# A nanobody against the strand surface of ribosomal protein bL17

A binder to this site on bL17, a protein of the bacterial large ribosomal subunit, faces a problem of mixed chemistry. Leucine, isoleucine and valine lie interspersed with arginine, lysine and glutamate along the strands, so burying the hydrocarbon also means accommodating the charges beside it.

The target sequence was: MRHRKAGKKLSRNASHRRALLRNLVTELLRHGRIKTTLAKAKAMQSVAEKMITLGKRGDLHARRQALSFIQSKDMVHELFDTIAARYADRHGGYTRVLKLGQRQGDAAHIAIIELVEEK

The starting nanobody was: QVQLVESGGGLVQAGGSLRLSCAVSGRTSSIRAVGWFRQAPGKEREFVATIIVGVDYTLYADSVKGRFTISRDTAKNMVFLQMNSLKIEDTALYYCAVGVPQARTVAELRTRYDYWGQGTQVTVSS

Here is the predicted structure of the unmutated complex.
């Protein structure tokens, strides 16, 4: 029986992927906007929105869960006390991806991922 | 809410250089992009260049690529357009503009600007 979804055969790569996603999500929350590859922006998007959903819940379990991923007390404080409040009346769609096309010199598709500003 | 003041325009010979400045003030926290546009007499205003706030990304009109460079001094809330190898066709009133969020494509970065300066005249002579 599978204990993890598609990540079982990629355990070392899954650890590296988790560390990458942690760093990207933390930087997105810290700066509000980051430039990365389109693939990374898509991969991190659901994780970033999950973190914002935890911040909206606001309870101790949600805070511990966010801290276990982000691993920065200061960023978890900002997520829960400031960032999540922006989305109190919104149900998903907390991030936006701007496609910037291909970078010169290689085939990598580039994008900006950013936190949605409220109206 | 947002105020934009352009400066640095003037008369210059073809092949010469000018540097335009745009001072951005007021409610700047929601600004996503700062761009330069230009309008020659009797023509539509056209996109020149833009820089996105907070990331390392610039976009240029094809007609100015390689000759113009947009840059930003975040400490002073200033945006600059360095214009080199100027041509007679670059003669226009140059506007600084700020854009708000919502663009999802490069094409939208050329058009979605809500606050505009008064413009600074650039005249290129032969």
């Amino acid at each position: 029986m599978r204990h993890r979804k598609a990540g079982k055969k990629l355990s070392r790569n899954a650890s590296h992927r988790r560390a990458l996603l942690r760093n990207l999500v933390t930087e997105l929350l810290r700066h509000g906007r980051i430039k990365t590859t389109l693939a990374k922006a898509k991969a991190m998007q659901s994780v970033a929105e999950k973190m914002i959903t935890l911040g909206k819940r606001g309870d101790l379990h949600a805070r511990r869960q966010a801290l276990s991923f982000i691993q920065s007390k200061d960023m978890v404080h900002e997520l829960f006390d400031t960032i999540a409040a922006r989305y109190a009346d919104r149900h998903g769609g907390y991030t936006r991806v701007l496609k910037l096309g291909q970078r010169q010199g290689d085939a990598a598709h580039i994008a900006i991922i950013e936190l949605v500003e409220e109206k | 809410q947002v105020q934009l003041v352009e400066s640095g325009g003037g008369l210059v010979q073809a092949g010469g250089s000018l540097r335009l400045s745009c001072a951005v003030s007021g409610r700047t926290s929601s600004i996503r992009a700062v761009g330069w546009f230009r309008q020659a007499p009797g023509k539509e205003r056209e996109f020149v260049a833009t820089i996105i706030v907070g990331v390392d990304y610039t976009l240029y009109a094809d007609s100015v690529k390689g000759r113009f460079t947009i840059s930003r001094d975040t400490a002073k809330n200033m945006v600059f357009l360095q214009m080199n190898s100027l041509k007679i066709e670059d003669t226009a009133l140059y506007y600084c503009a700020v854009g708000v969020p919502q663009a999802r494509t490069v094409a939208e970065l050329r058009t979605r600007y809500d606050y505009w300066g008064q413009g600074t005249q650039v005249t290129v002579s032969s």

Numbering runs sequentially along each chain, without an antibody scheme. All structures and binding effects described here were inferred by computation, and none was observed experimentally. Each mutant was made from, and compared with, the best design so far, called the reference.

## The face around target Arg96 and Leu98

With Tyr57 to Trp in CDR2 and Gln102 to Met in CDR3, the binder was predicted to match the starting design. Either ring at 57 lay against target Leu100. Gln102 had hydrogen-bonded to target Arg96, whereas Met packed against Arg96 and Glu114. Binder Arg32 gained a salt bridge to target Glu117, while binder Asp56 lost a backbone hydrogen bond to target Lys35. These exchanges may have cancelled, and neither mutation was kept.

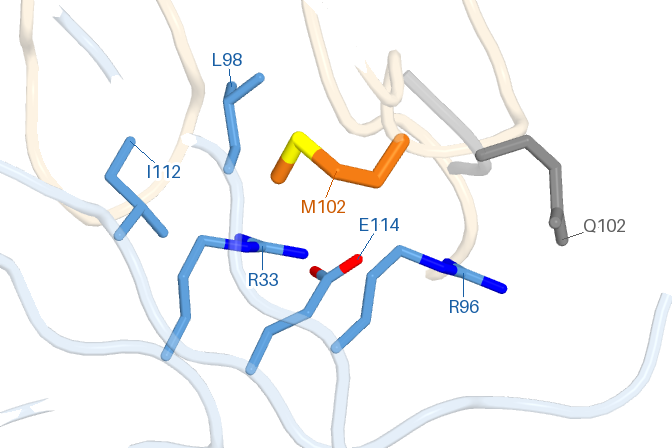
Gln102 to Met near target Arg96 and Glu114, with the old side chain gray, the new one orange and target residues blue. Each close-up shows one of several predicted models, with close polar atoms joined by dashes; a bond that most other predictions lack is treated as absent in the text.

Val55 to Ile in CDR2, with Arg104 to Glu in CDR3, likely disfavored complex formation. Val55 had nestled among target Arg33, Ile34, Lys35 and Ile112. Arg104 had shared a main-chain hydrogen bond with target Lys99 and sat close to the like charge of Arg96. Glutamate might have seemed a natural remedy, but the mutant had no reliable placement, leaving the cause unresolved.

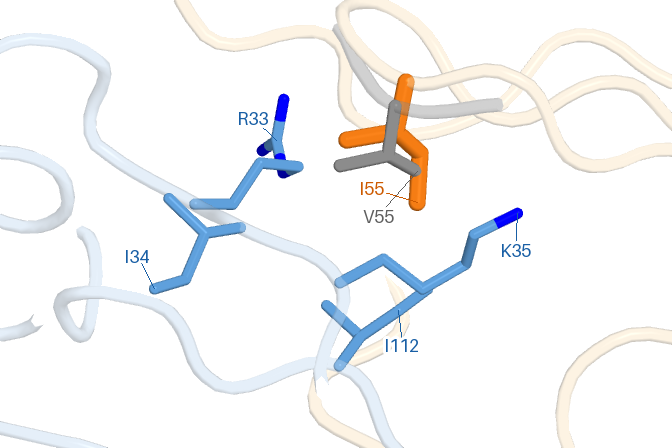
Val55 to Ile, with target Arg33, Ile34, Lys35 and Ile112.

With Ser29 to Phe and Arg32 to Phe in CDR1, plus Gln102 to Met, predicted binding came out stronger. Arg32 had formed a salt bridge with target Glu114, but near the positive Arg96; Phe32 instead packed on target Arg33 and Leu98. Met102 gave up glutamine's hydrogen bond and spread across target Arg96, Val97, Leu98, Ile112 and Glu114. Phe29 only grazed target Glu117, where serine had made no steady contact. Better burial of hydrocarbon was a plausible explanation, though no single mutation could be credited. All three entered the reference.

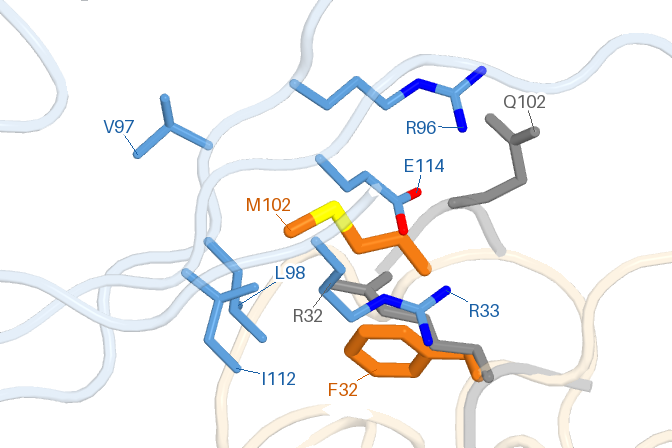
Gln102 to Met and Arg32 to Phe, with target Arg33, Arg96, Leu98 and Ile112.

For Tyr57 to Trp with Pro101 to Lys in CDR3, the computed verdict was a gain. Trp again replaced Tyr against target Leu100, and Asp56 again lost its backbone bond. Pro101 had no steady partner in the reference, while Lys reached a salt bridge with target Glu118. That charge pairing may have helped, but it was not tested alone. Both mutations were carried forward.

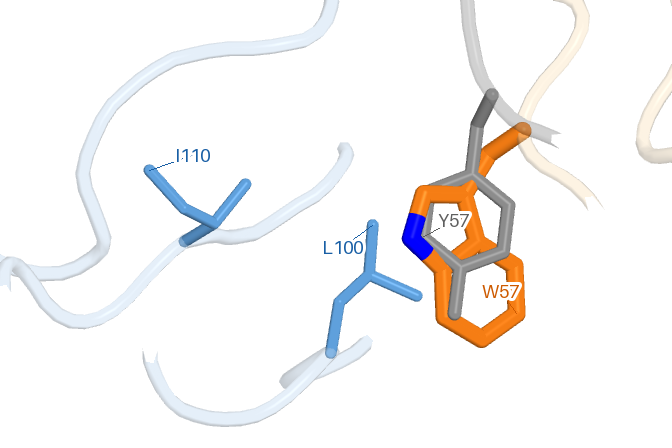
Tyr57 to Trp, with target Leu100 and Ile110.

With Phe32 to Leu and Val53 to Ile in CDR2, the binder was predicted to fall far short of the reference. Leu32 lost the ring's packing on target Leu98 and merely brushed Arg33 and Glu114. Ile53 preserved valine's backbone hydrogen bond to target Arg33, but binder Ile31 lost its own, and Met102 left target Ile112. Hydrophobicity alone apparently could not replace the ring.

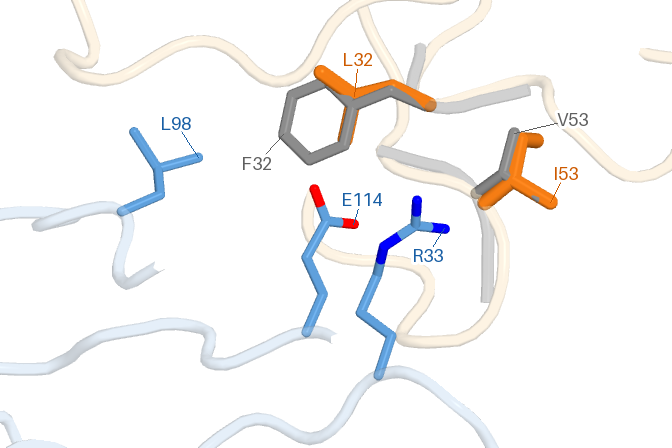
Phe32 to Leu and Val53 to Ile, with target Arg33, Leu98 and Glu114.

## CDR1 and the acidic edge

Ser30 to Arg likely favored complex formation. Serine had offered a hydrogen bond to target Glu117. Arginine formed salt bridges with both Glu114 and Glu117, hydrogen-bonded to the backbone of target Gly32 and Leu115, and packed along Arg33. Its long reach and multiple donors presumably outweighed the repulsion from Arg33. This single mutation joined the reference, which stayed in place until something beat it.

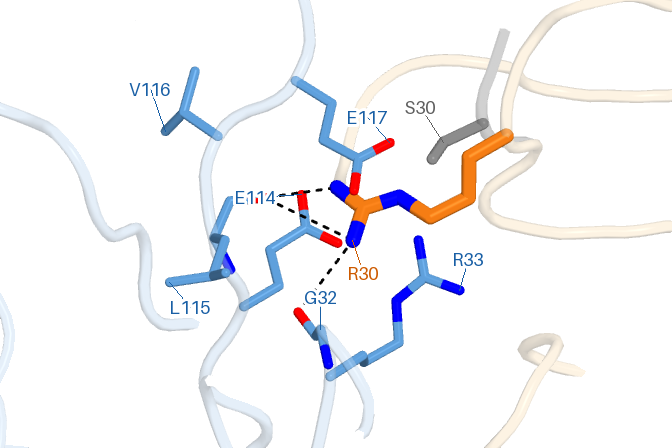
Ser30 to Arg, with target Gly32, Arg33, Glu114, Leu115 and Glu117.

With Phe32 to Glu and Trp57 to Tyr, modelled binding came out much weaker. Glu32 formed a salt bridge with target Arg33, but abandoned Leu98 and approached the like charge of Glu114. Binder Arg30 also lost its bonds to target Gly32 and Glu114. Tyr57 still covered target Leu100, so the disturbance seemed centered on CDR1.

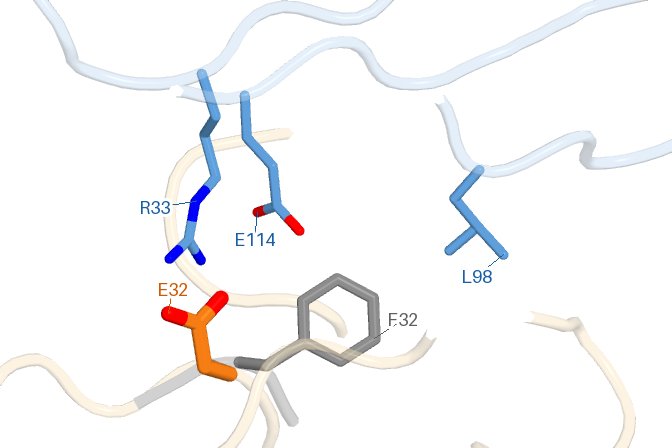
Phe32 to Glu, with target Arg33, Leu98 and Glu114.

Arg30 to Asn with Phe32 to Leu drew a computed verdict of a large loss. Short, neutral asparagine retained only packing on target Glu117, and leucine again missed target Leu98. The mutant thus surrendered both a polar network and a nonpolar contact.

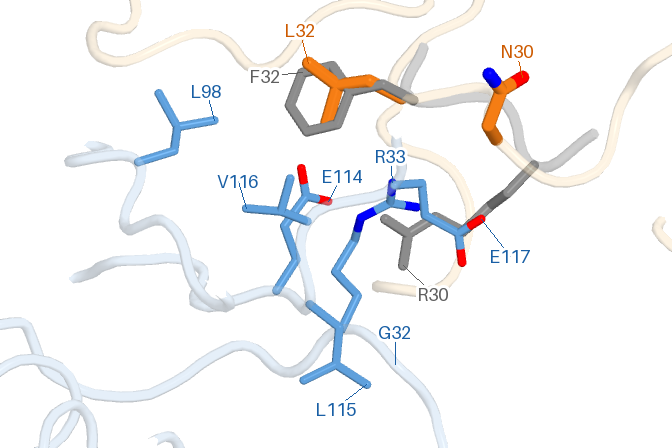
Arg30 to Asn and Phe32 to Leu, with target Arg33, Leu98, Glu114 and Glu117.

With Arg30 to Met alone, the binder was expected to underperform the reference. Methionine rested on target Lys119 and made none of arginine's salt bridges or hydrogen bonds, while binder Lys101 lost contact with target Glu118. Length without a charged, hydrogen-bonding tip appeared insufficient.

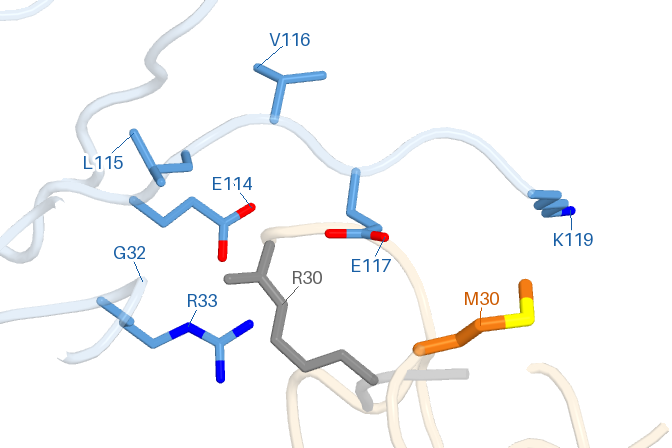
Arg30 to Met, with target Glu114, Glu117 and Lys119.

## The borders of target Leu98 and Leu100

Ile52 to Ala in CDR2, with Val106 to Glu in CDR3, likely disfavored association. Alanine hardly reached target Ile112, which isoleucine had covered. Glu106 kept valine's contact with target Leu100, but set a charge against hydrocarbon. Either could have been costly, despite new packing by binder Phe32 and Trp57.

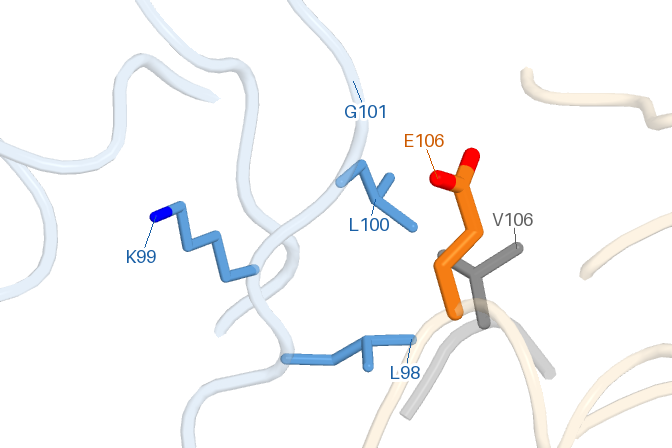
Val106 to Glu, with target Leu98, Lys99 and Leu100.

With Arg30 to Asn and Ala103 to Leu in CDR3, predicted binding came out far weaker. Asn30 only skimmed target Glu117 and Lys119, and Leu103 touched target Leu98 as lightly as alanine had. The added bulk seemed to offer nothing in exchange for the arginine network.

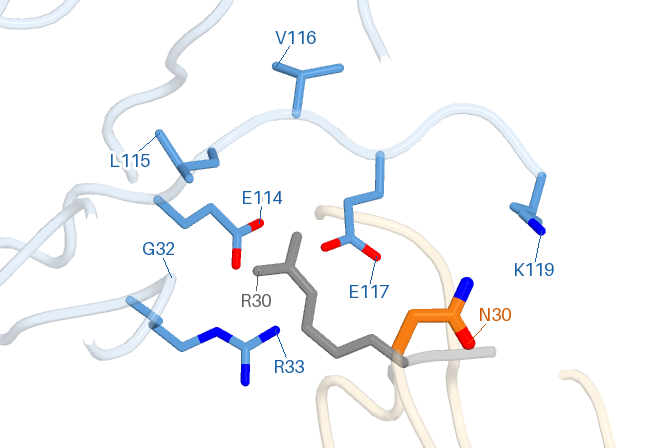
Arg30 to Asn, with target Glu114, Glu117 and Lys119.

For Met102 to Gly, Ala103 to Lys and Arg104 to Lys, the modelled verdict was a heavy loss. Glycine, having no side chain, gave up nearly all of methionine's broad footprint. Lys103 packed on target Leu98 more than alanine had, and Lys104, like the arginine by then, made only glancing contacts. The vacancy at 102 was the likeliest cause, although binder Arg30 also lost contacts.

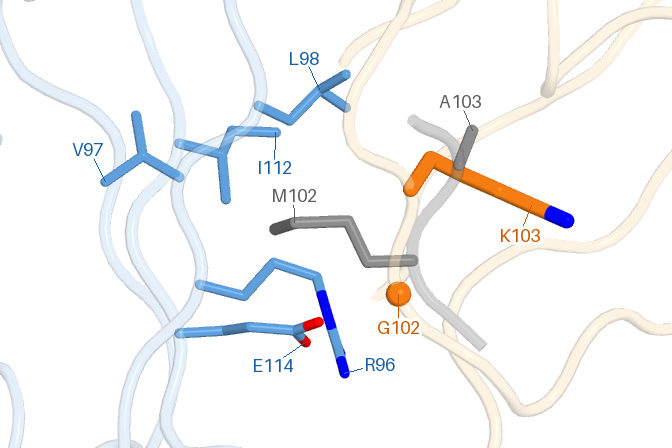
Met102 to Gly and Ala103 to Lys, with target Arg96, Val97, Leu98 and Ile112.

With Phe32 to Tyr alone, the binder was predicted to trail the reference. Tyrosine hydrogen-bonded to target Glu114 and stayed on Arg33, but left Leu98. Binder Arg30 meanwhile lost its Glu114 salt bridge and its bond to target Gly32. The added hydroxyl probably competed with arginine for the same carboxylate.

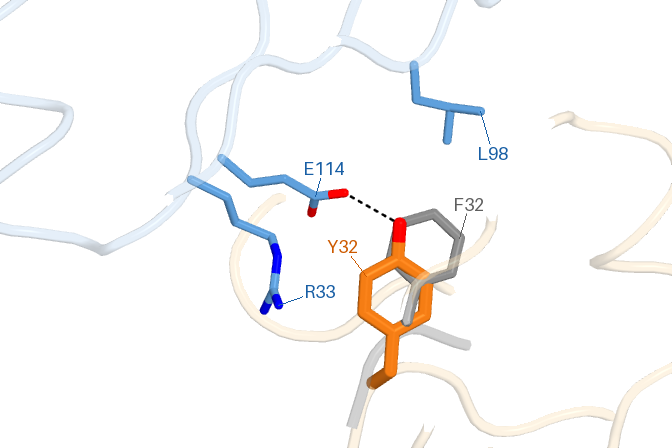
Phe32 to Tyr, with target Arg33, Leu98 and Glu114.

## CDR2 and target Ile112

Phe32 to Leu with Ile52 to Asp likely disfavored complex formation strongly. The original residues had covered target Arg33, Leu98 and Ile112. A carboxylate would be a poor partner for Ile112, but the mutant could not be placed with confidence, so its contacts offered no explanation.

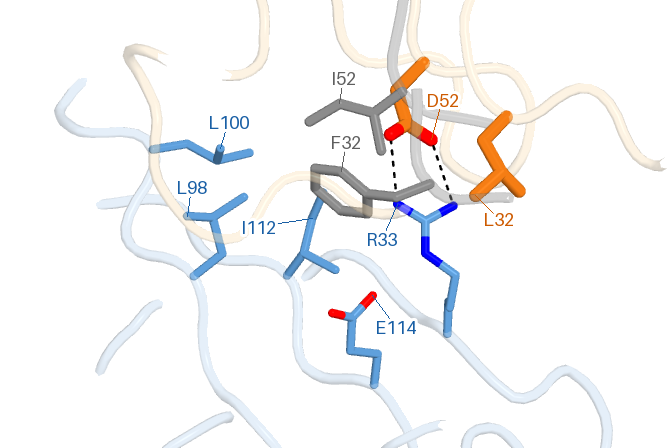
Ile52 to Asp and Phe32 to Leu, with target Arg33, Leu98 and Ile112.

With Ile52 to Phe and Val53 to Gly, computed binding came out much weaker. Phe52 kept target Ile112 and added Leu98 and Leu100, while Gly53 retained the backbone bond to target Arg33. The contacts did not explain the loss; glycine may have loosened the loop, or the ring may have crowded it.

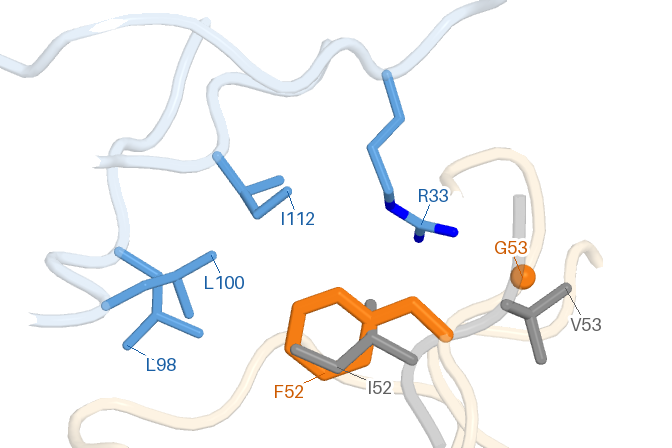
Ile52 to Phe and Val53 to Gly, with target Arg33, Leu98, Leu100 and Ile112.

Val55 to Asp on its own received a predicted verdict of a large loss. Aspartate kept the packing on target Lys35 but lost Arg33, Ile34 and Ile112, and formed no salt bridge. Despite its basic neighbors, this niche appeared to prefer a compact nonpolar group.

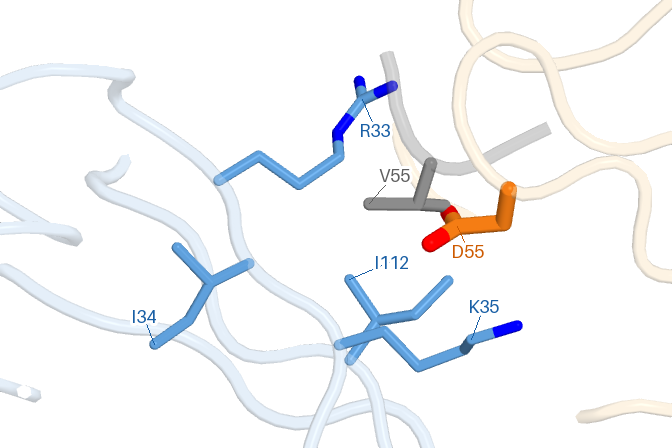
Val55 to Asp, with target Arg33, Ile34, Lys35 and Ile112.

With Phe32 to Tyr, Val55 to Leu and Lys101 to Glu, the binder was expected to underperform by a wide margin. Tyr32 again took target Glu114 from binder Arg30. Leu55 kept valine's partners except target Lys35, and Glu101 left target Glu118 for a salt bridge with Lys119. The drop exceeded that for tyrosine alone, suggesting a further cost at 55, 101 or both.

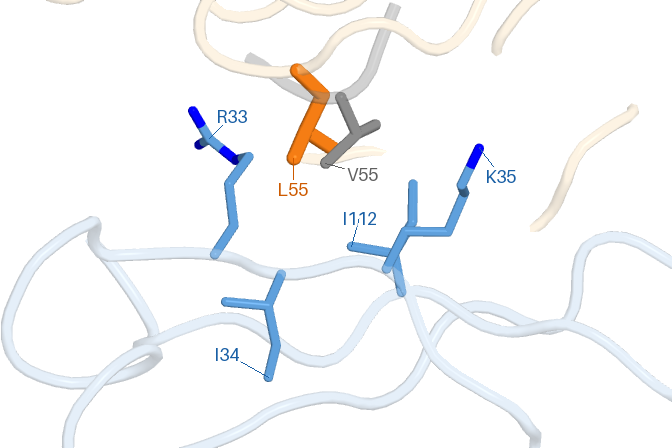
Val55 to Leu, with target Arg33, Ile34, Lys35 and Ile112.

Ile52 to Tyr with Arg104 to Trp likely disfavored complex formation severely. Tyr52 extended beyond target Ile112 to Arg33 and Leu98, and hydrogen-bonded to Arg96 and Glu114. Trp104 packed on target Arg96, where arginine had only grazed Leu98. Binder Arg30 again lost its bonds to target Gly32 and Glu114, so the new contacts may have displaced more valuable ones.

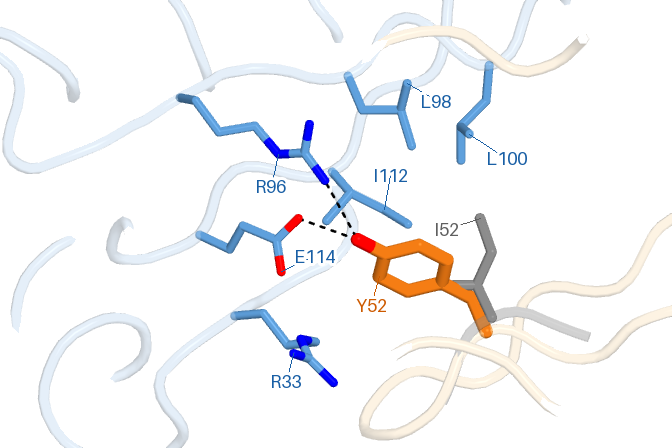
Ile52 to Tyr, with target Arg33, Arg96, Leu98, Ile112 and Glu114.

## What the site asks of a binder

The best design was the reference established by Ser30 to Arg, which also carried Phe29, Phe32, Trp57, Lys101 and Met102. It was predicted to bind far better than the starting nanobody, with a confidently modelled interface.

Its sequence was: QVQLVESGGGLVQAGGSLRLSCAVSGRTFRIFAVGWFRQAPGKEREFVATIIVGVDWTLYADSVKGRFTISRDTAKNMVFLQMNSLKIEDTALYYCAVGVKMARTVAELRTRYDYWGQGTQVTVSS

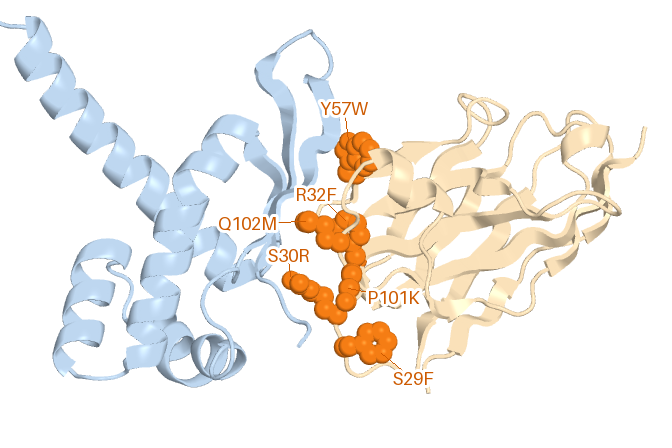
The final complex, with the target pale blue, the binder pale orange and side chains that differ from the start as orange spheres.

The predictions favored nonpolar packing on the strands and positive charge at the acidic edge. Single mutations gave the clearest support to binder Arg30 bridging target Glu114 and Glu117, Phe32 covering target Arg33 and Leu98, and compact Val55 beside target Ile34 and Ile112. Combined mutations suggested a long, flexible hydrophobe at binder position 102, isoleucine at 52 and lysine at 101 near target Glu118. Binder Trp57 and Val106 covered target Leu100, while Ile31 and Val53 made backbone hydrogen bonds to target Arg33.

The models argued against acidic side chains over the nonpolar patches, against removing bulk at 52 or 102, and against tyrosines that competed with binder Arg30 for target Glu114. An extra hydrogen bond or salt bridge was not predicted to pay when it came at the expense of that arginine or the packing beside it.